Refining a nanobody against a Sphaerobacter acetyltransferase

The target is a GCN5-related N-acetyltransferase from Sphaerobacter. Its binding site combines strands, helices and surrounding loops, with both aromatic and charged side chains.

Target sequence: MSSTDTGIAVAHEVIERHSFALLEATRIYHTVWPDPNTRYVDVVAMLNRHAGYPGFAGLLARESTGRAVAMAYGHTTCPGQWWHDRVEPELPPESAGWLDDCFVLVELAVLPEYRRRGIARGLLERLLRSRTEARAALSTQEDNEPALALYAALGWRPIAGPMRFAPAGTPFVILGRELQGSW

Starting nanobody: QVQLQESGGGLVQAGGSLRLSCAASGTLFSLGSYGWYRQAPGKERELVASISARRRTSYADSVKGRFTISRDNAKNTVYLQMNSLKPEDTAVYYCAVSYSRSPYDPLNKDYWGQGTQVTVSS

A model of the two together, with the target as the first chain:
């Protein structure tokens, strides 16, 4: 664990369904994850759909001039959600029930020029601190070594996978972390 | 819009070699994850080899040591080098790409080529 965090000062802003903050989060997502056939409006619709799920929590990070530079969000994962229903059958016996009472971190994105300044860690810390679920989960690509290293350092461990969400896609590992209340 | 065109298939004797090419048109080639799939008559399509945007490779057990997947981002092309071919490798071979980077919604879709026939005679 680093003894220093030289990150820039950012202000956190709550992301709400159908808000301007959600549109800024969409811009960040679309910048970080470009896809030649995915329209901006499709990403807006996706984020609004996720913002309607139970337990949704999202944060936008703005640097001192007011520019939105990072975003993170998640929600309580429940049966009937696409991700939940794809992952639950893939849990090995030792992870059975992990998705019961579980917060899924759906997206954590930082614009490239603002990375490695503690912004992602700060967003994640604030999101998880507010959660009352017993556990958290996320998916990340199995070859995303920087993300895997970050999550391992923050106490996340493999709970399932690798698994493919799309036939041609890179496999994802499913990571989990037990959450502790603010006791 | 992404389009994929396979080439390099054909008829070859057992023990021979073929090199398949998958030319991608459109933008963002370097961000895509690519796979070669095959489908023999009466069977389901199966993954043969994959290569991620970060160049991590994976192979079906049936082809390990005989097939090599590679990518050339300057030419927007993915290759499958197939050595020591066997009659059971006979199939239509398809190239596919995915840009799926957020698995929490079925927003992204895979894109497929039209396929190229590989026939291995005994």
């Amino acid at each position: 664990m680093s003894s220093t965090d030289t990150g820039i000062a950012v202000a956190h802003e709550v992301i709400e369904r159908h808000s301007f903050a959600l549109l800024e989060a969409t811009r960040i997502y679309h910048t970080v994850w470009p896809d030649p056939n995915t329209r901006y409006v499709d990403v807006v619709a996706m984020l609004n759909r996720h913002a309607g799920y139970p337990g949704f929590a999202g944060l936008l990070a703005r640097e001192s001039t007011g520019r939105a530079v990072a975003m993170a969000y998640g929600h309580t994962t429940c049966p009937g959600q696409w991700w939940h229903d794809r992952v639950e059958p893939e849990l090995p016996p030792e992870s059975a029930g992990w998705l019961d009472d579980c917060f899924v971190l759906v997206e954590l994105a930082v614009l490239p020029e603002y990375r490695r300044r503690g912004i992602a860690r700060g967003l994640l810390e604030r999101l998880l601190r507010s959660r009352t679920e017993a556990r958290a989960a996320l998916s990340t690509q199995e070859d995303n070594e920087p993300a895997l290293a970050l999550y391992a350092a923050l106490g996340w461990r493999p709970i399932a996978g690798p698994m493919r969400f799309a036939p041609a896609g890179t496999p994802f590992v499913i990571l989990g972390r037990e959450l502790q209340g603010s006791w | 819009q992404v389009q994929l065109q396979e080439s390099g298939g054909g008829l070859v004797q057992a023990g021979g070699s073929l090199r398949l090419s998958c030319a991608a048109s459109g933008t963002l080639f370097s961000l895509g994850s690519y796979g070669w799939y095959r489908q023999a008559p009466g069977k389901e399509r199966e993954l043969v080899a994959s290569i991620s945007a970060r160049r991590r490779t994976s192979y079906a057990d049936s082809v390990k040591g005989r097939f090599t997947i590679s990518r050339d981002n300057a030419k927007n092309t993915v290759y499958l080098q197939m050595n020591s071919l066997k009659p059971e490798d006979t199939a239509v071979y398809y190239c596919a790409v995915s840009y799926s980077r957020s698995p929490y919604d079925p927003l992204n879709k895979d894109y497929w080529g039209q396929g190229t026939q590989v026939t291995v005679s005994s």

All structures and changes in binding described here are computed predictions, and none has been checked by experiment. Numbering runs sequentially along each chain, without an antibody scheme. Each variant is made from, and compared with, the best design so far, called the parent.

Problem 1. In the binder's CDR3 loop, Asp105 touches target Met46, forms a salt bridge with Arg49 and hydrogen-bonds to His50. Binder Asp110 bonds to the backbone of target Ala168. What does D105E/D110T do?

Solution. The modelled interaction gets stronger, and this variant becomes the parent. Glu105 keeps the same partners, Thr110 rests against target Pro167, and binder Ser102 gains a hydrogen bond to target Glu107. The loop may settle better, but neither swap can be credited alone.

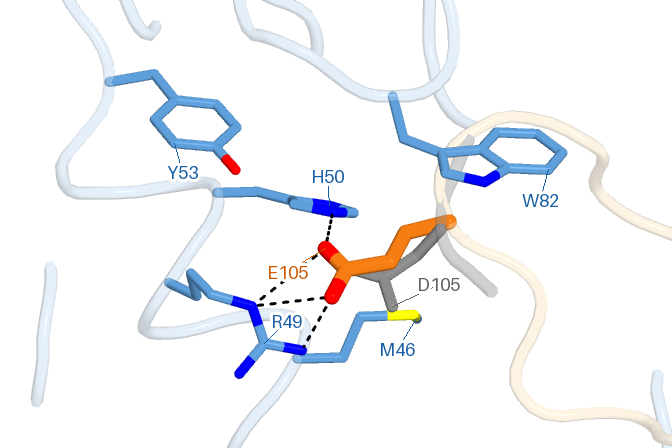
D105E beside target Met46, Arg49 and His50, with the old side chain gray, the new one orange and target residues blue. Each close-up shows one of several predicted models, with close polar atoms joined by dashes; the description keeps to bonds found in a majority of the models.

Problem 2. Binder Arg54, in CDR2, hydrogen-bonds to target Gln141, pairs with Asp143 and touches Asn144. Binder Arg101, in CDR3, lies against target Tyr29 and Trp33, bonding to the latter's backbone. How does R54N/R101K fare?

Solution. It comes out behind in the prediction. Asn54 hydrogen-bonds to target Asp143 but loses the salt bridge and its other partners, while Lys101 touches target Trp33 and pairs with Glu107. The new charge pair may not repay the losses.

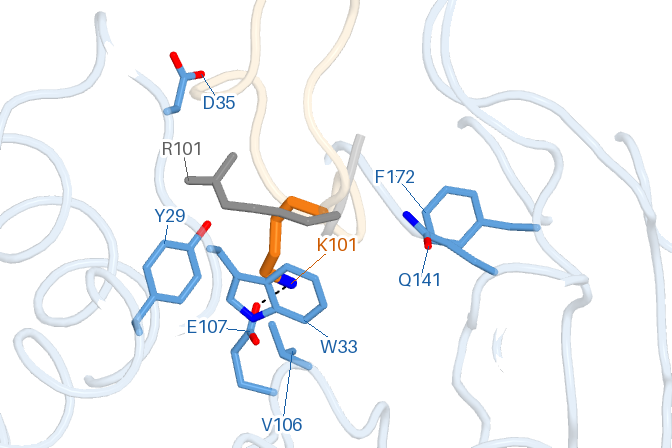
R101K near target Tyr29, Trp33 and Glu107.

Problem 3. Binder Ser98, in CDR3, sits against target Ala168. What follows when S98A removes its hydroxyl?

Solution. The variant is predicted to bind more tightly and is the new parent. Ala98 keeps the contact, binder Tyr37 shifts its hydrogen bond from the backbone of target Pro167 to that of Ala168, and binder Ser100 gains contacts with target Trp33 and Gln141. A methyl probably suits this nonpolar contact better than a hydroxyl.

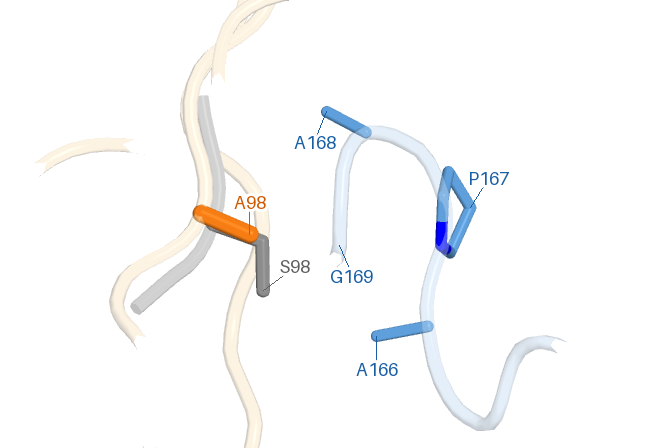
S98A beside target Pro167, Ala168 and Gly169.

Problem 4. Binder Ser33, in CDR1, hydrogen-bonds to target Ala168 and Thr170 and touches Gly169. Binder Arg101 now touches target Trp33, pairs with Asp35 and bonds to Thr38. What comes of S33M/R101N?

Solution. A much weaker binder is expected. The model cannot place it reliably, so there are no new contacts to interpret. Methionine may crowd the target loop and cannot replace serine's hydrogen bonds, though this pair leaves the cause open.

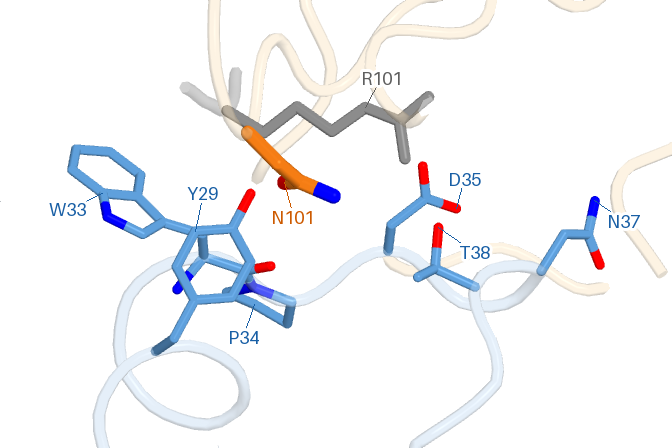
R101N near target Trp33, Asp35 and Thr38.

Problem 5. Binder Ser52, in CDR2, hydrogen-bonds to target Asp143, and binder Pro103, in CDR3, nestles against target Phe165 and Phe172. How does S52R/P103S compare?

Solution. The modelled interaction gets far weaker. Arg52 pairs with target Glu142 and Ser103 still meets both phenylalanines, but binder Ser33 loses its bonds to the backbone of target Ala168 and Thr170. Arginine's bulk may displace that loop, or losing proline may loosen CDR3.

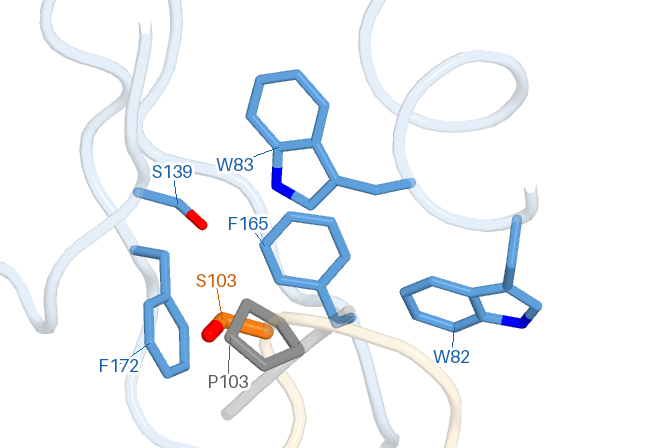
P103S among target Trp83, Phe165 and Phe172.

Problem 6. Binder Arg54 engages target Gln141, Asp143 and Asn144, while binder Ser100, in CDR3, touches target Trp33 and bonds to Gln141. What does R54K/S100F do?

Solution. It is predicted to bind more weakly. Phe100 reaches target Phe165 and Phe172, but Lys54 only bonds to the backbone of target Asp143, and binder Arg56 loses its salt bridge with target Glu142. Positive charge alone may not replace arginine's branched bonding group, although the added ring could also be responsible.

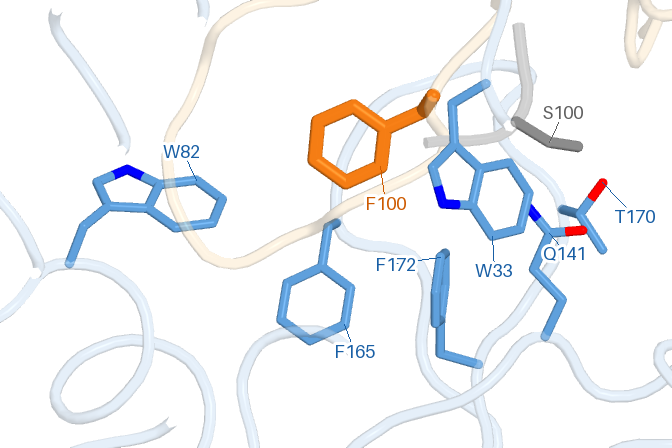
S100F near target Gln141, Phe165 and Phe172.

Problem 7. Binder Asn108, in CDR3, only grazes target Phe165 and Ala166. Does N108V matter?

Solution. The swap is predicted to be tolerated, and the parent stays. Val108 rests on target Ala166, while binder Ser100 leaves target Trp33. This position seems peripheral.

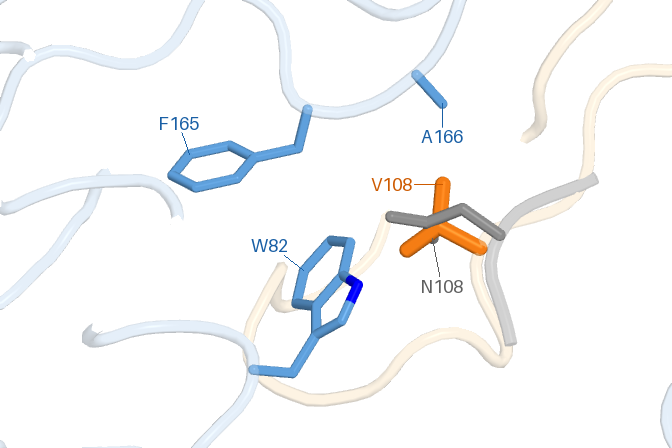
N108V beside target Trp82, Phe165 and Ala166.

Problem 8. Binder Ser52 bonds to target Asp143, and binder Arg101 meets target Trp33, Asp35 and Thr38. What happens with S52K/R101N?

Solution. The variant falls far behind in the prediction, with no dependable binding arrangement. As with arginine, a long, charged side chain at binder position 52 may not fit, but no contacts are available to confirm this.

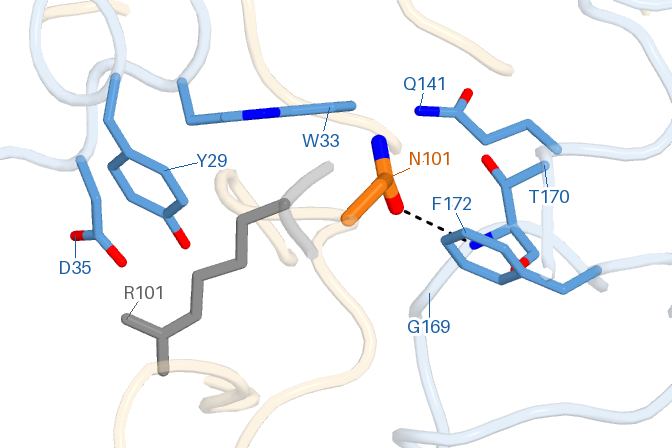
R101N near target Tyr29, Trp33 and Asp35.

Problem 9. Binder Ser100 contacts target Trp33 and Gln141, and binder Glu105 contacts target Met46, Arg49 and His50. Where does S100N/E105Y land?

Solution. It comes out about level in the prediction and is not kept. Asn100 has no stable partner and Tyr105 only brushes target Arg49 and Trp82, while binder Leu107 gains contact with target Thr38 and Val43. The salt bridge may be dispensable, or the new packing may compensate.

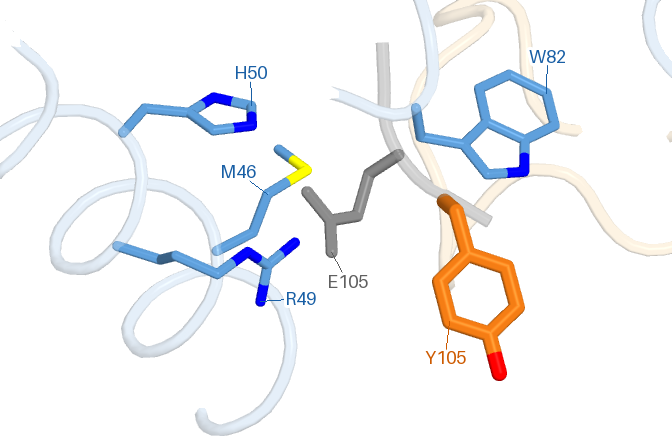
E105Y beside target Arg49, His50 and Trp82.

Problem 10. Binder Ala98 touches target Ala168, and binder Arg101 engages target Trp33, Asp35 and Thr38. What is the effect of A98S/R101H?

Solution. The pair is predicted to be damaging. Ser98 still touches target Ala168 and His101 meets target Tyr29 and Trp33, but binder Ser100 loses the contacts that arrived with Ala98. Undoing that earlier swap probably explains at least part of the decline.

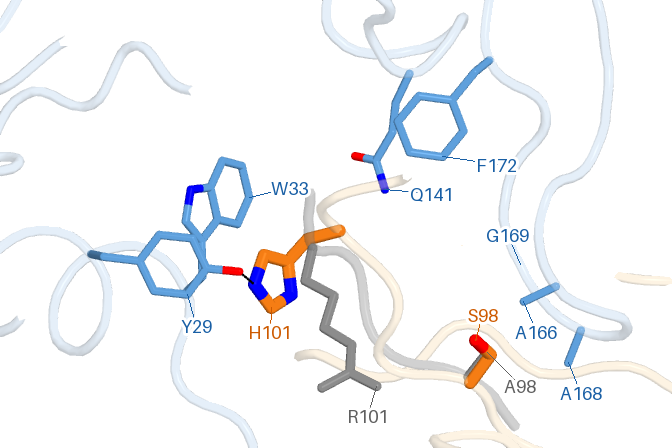
R101H and A98S with target Tyr29, Trp33 and Ala168.

Problem 11. Binder Arg101 touches target Trp33, pairs with Asp35 and bonds to Thr38. What does R101N do alone?

Solution. Predicted binding is essentially unchanged, so the parent stays. Asn101 keeps only target Trp33, and binder Leu107 picks up target Thr38. Arginine's polar contacts appear expendable, which points to S33M and S52K as the likely sources of the large losses in their pairings.

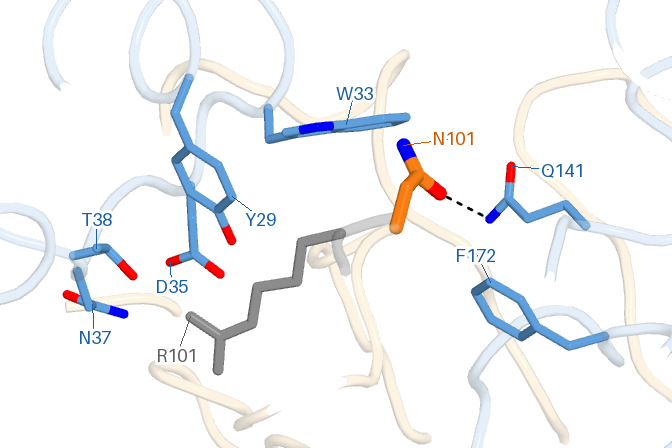
R101N beside target Trp33, Asp35 and Thr38.

Problem 12. Binder Arg54 contacts target Gln141, Asp143 and Asn144, and binder Thr110 bonds to the backbone of target Pro167. How does R54Y/T110V fare?

Solution. It is expected to be a far weaker binder, and its placement is too uncertain to read contacts. Tyrosine lacks the charge for the salt bridge and valine lacks threonine's hydroxyl, so either could contribute.

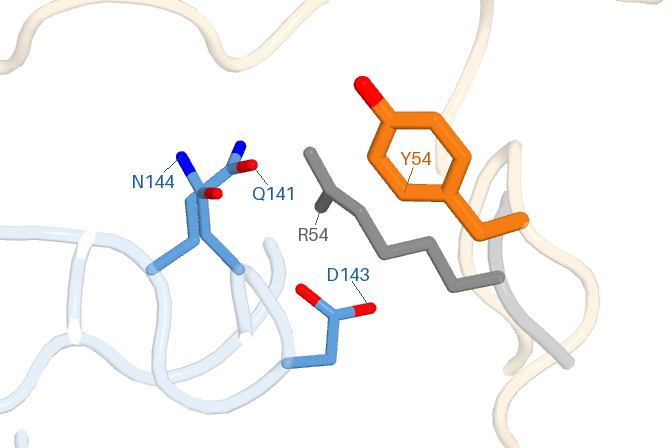
R54Y near target Gln141, Asp143 and Asn144.

Problem 13. Binder Ser52 hydrogen-bonds to target Asp143, while binder Arg101 contacts target Trp33, Asp35 and Thr38. What follows from S52T/R101N?

Solution. The variant comes out ahead in the prediction, and both swaps enter the parent. Thr52 keeps the hydrogen bond and adds packing against target Thr170, while Asn101 touches target Trp33. Since R101N alone is neutral, the gain probably comes from threonine, which adds a methyl without giving up the hydroxyl.

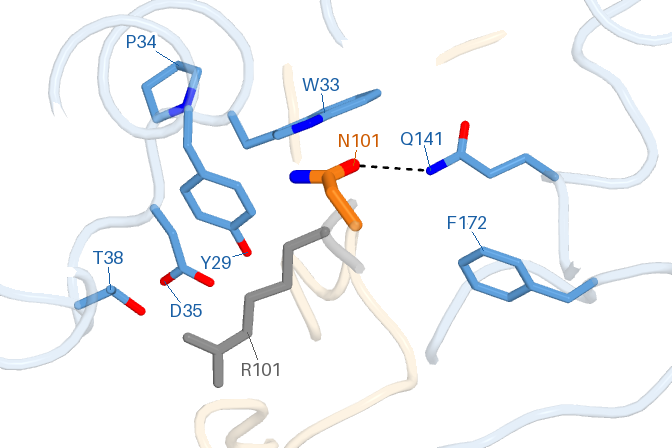
R101N among target Trp33, Pro34 and Asp35.

Problem 14. In CDR3, binder Val97 scarcely reaches target Ala168, and binder Ser102 lies against target Tyr29. What does V97F/S102D do?

Solution. The modelled interaction gets weaker. Phe97 adds no real contact, and Asp102 bonds to target Tyr29 but sits near target Glu107. Repulsion between the acids is a plausible cause, though phenylalanine's bulk might explain why binder Ser33 and Tyr37 lose packing.

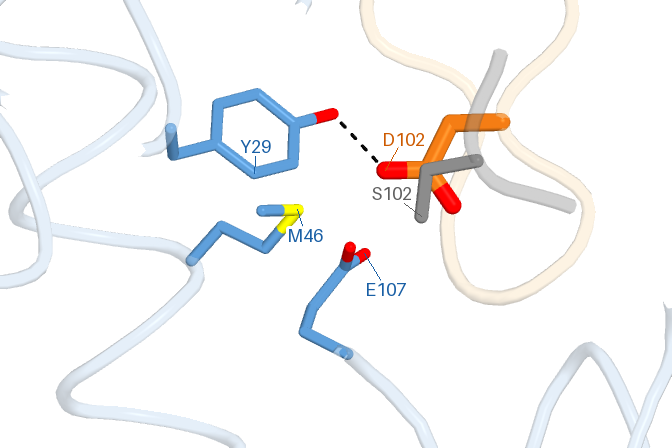
S102D near target Tyr29, Met46 and Glu107.

Problem 15. In CDR2, binder Arg55 has no lasting target contact, while binder Arg56 pairs with target Glu142 and touches Asp143. How does R55G/R56K compare?

Solution. The pair is predicted to be tolerated but is not carried forward. Gly55 also lacks a partner, and Lys56 preserves the packing and salt bridge, which probably explains the tie.

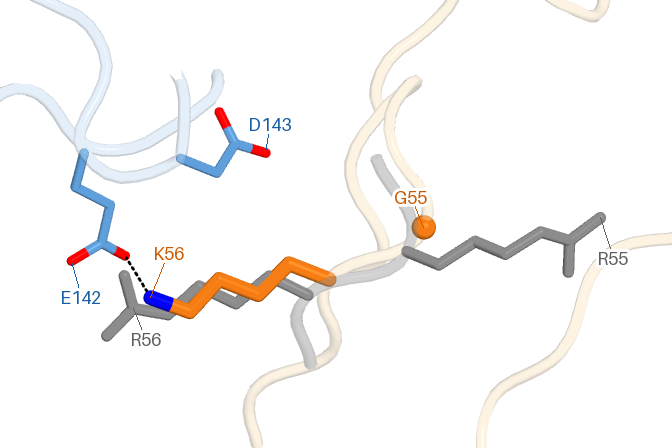
R56K and R55G beside target Glu142 and Asp143.

Problem 16. In CDR3, binder Asn108 now has no stable partner, and binder Tyr111 leans on target Asn37. What comes of N108V/Y111Q?

Solution. The modelled interaction holds steady, and the parent remains. Val108 finds no lasting contact and Gln111 only skims target Asn37, suggesting that the tyrosine contributes little.

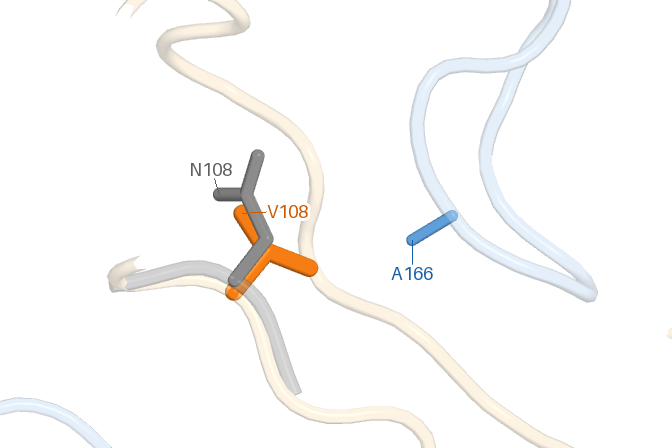
N108V near target Ala166.

Problem 17. Binder Arg56 lies along target Glu142 and Asp143, forming a salt bridge with the former. What does R56K do alone?

Solution. It is predicted to bind about as tightly as the parent, which is retained. Lys56 touches both acids, this time without the salt bridge, so that bridge seems to matter little.

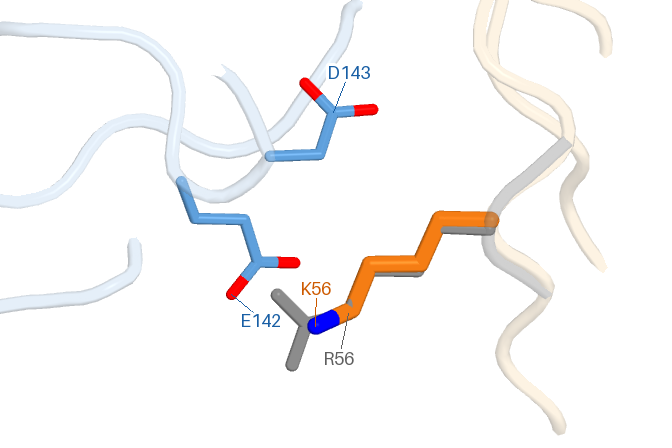
R56K beside target Glu142 and Asp143.

Problem 18. Binder Arg54 engages target Gln141, Asp143 and Asn144. Binder Tyr104, in CDR3, fits against target Trp83, Val104 and Val106 and bonds to the backbone of Leu105 and Ser139. What happens with R54S/Y104V?

Solution. The variant is predicted to bind much more weakly. Ser54 makes only a hydrogen bond to target Asp143, and the binder's new valine meets target Met46 and His50 instead of the strands. Both shorter side chains probably fail to reach their former partners, and their shares of the loss cannot be separated.

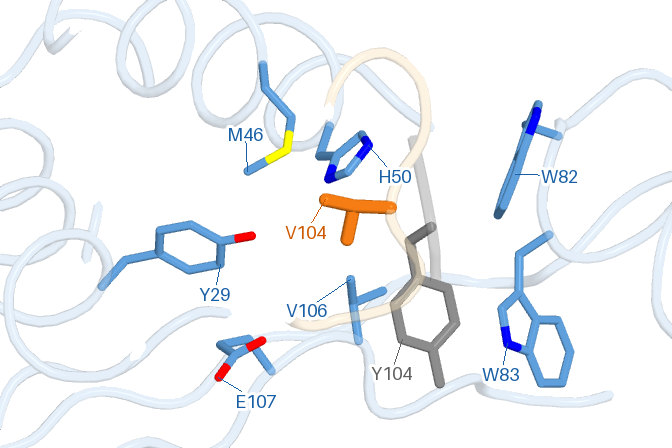
Y104V among target Met46, His50, Trp83 and Val106.

The best design is variant 13, which carries S52T/S98A/R101N/D105E/D110T and is expected to be a far stronger binder than the starting nanobody.

Final sequence: QVQLQESGGGLVQAGGSLRLSCAASGTLFSLGSYGWYRQAPGKERELVASITARRRTSYADSVKGRFTISRDNAKNTVYLQMNSLKPEDTAVYYCAVAYSNSPYEPLNKTYWGQGTQVTVSS

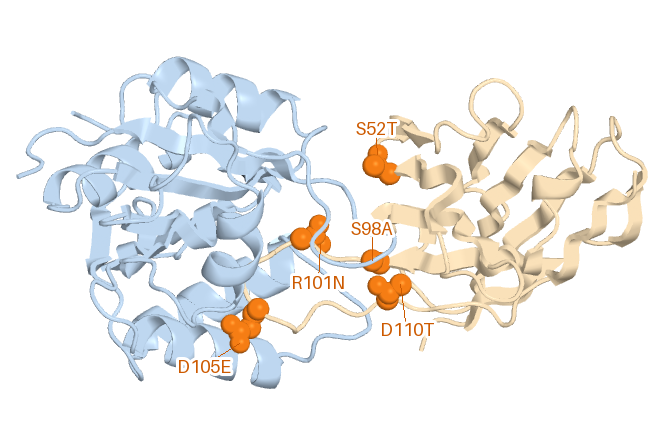
The final complex, with the target pale blue, the binder pale orange and side chains that differ from the start as orange spheres.

Against this target, the predictions favor a CDR3 with Pro103 on target Phe165 and Phe172 and with Tyr104 reaching the strands, plus a CDR2 with Arg54 spanning target Gln141, Asp143 and Asn144. Every variant replacing one of these falls behind, although each also carries another swap.

Beside the target loop from Pro167 to Thr170, they favor small binder side chains: Ser33 for hydrogen bonds, Ala98 for nonpolar packing, and Thr52, which also bonds to target Asp143. Binder Glu105 and Thr110 are favored as a pair, though the charge at 105 appears optional. Binder positions 55, 56, 108 and 111 tolerate the swaps tried, and 101 accepts asparagine. The predictions argue against long side chains at binder positions 33 and 52 and, less certainly, against an acid at 102 next to target Glu107.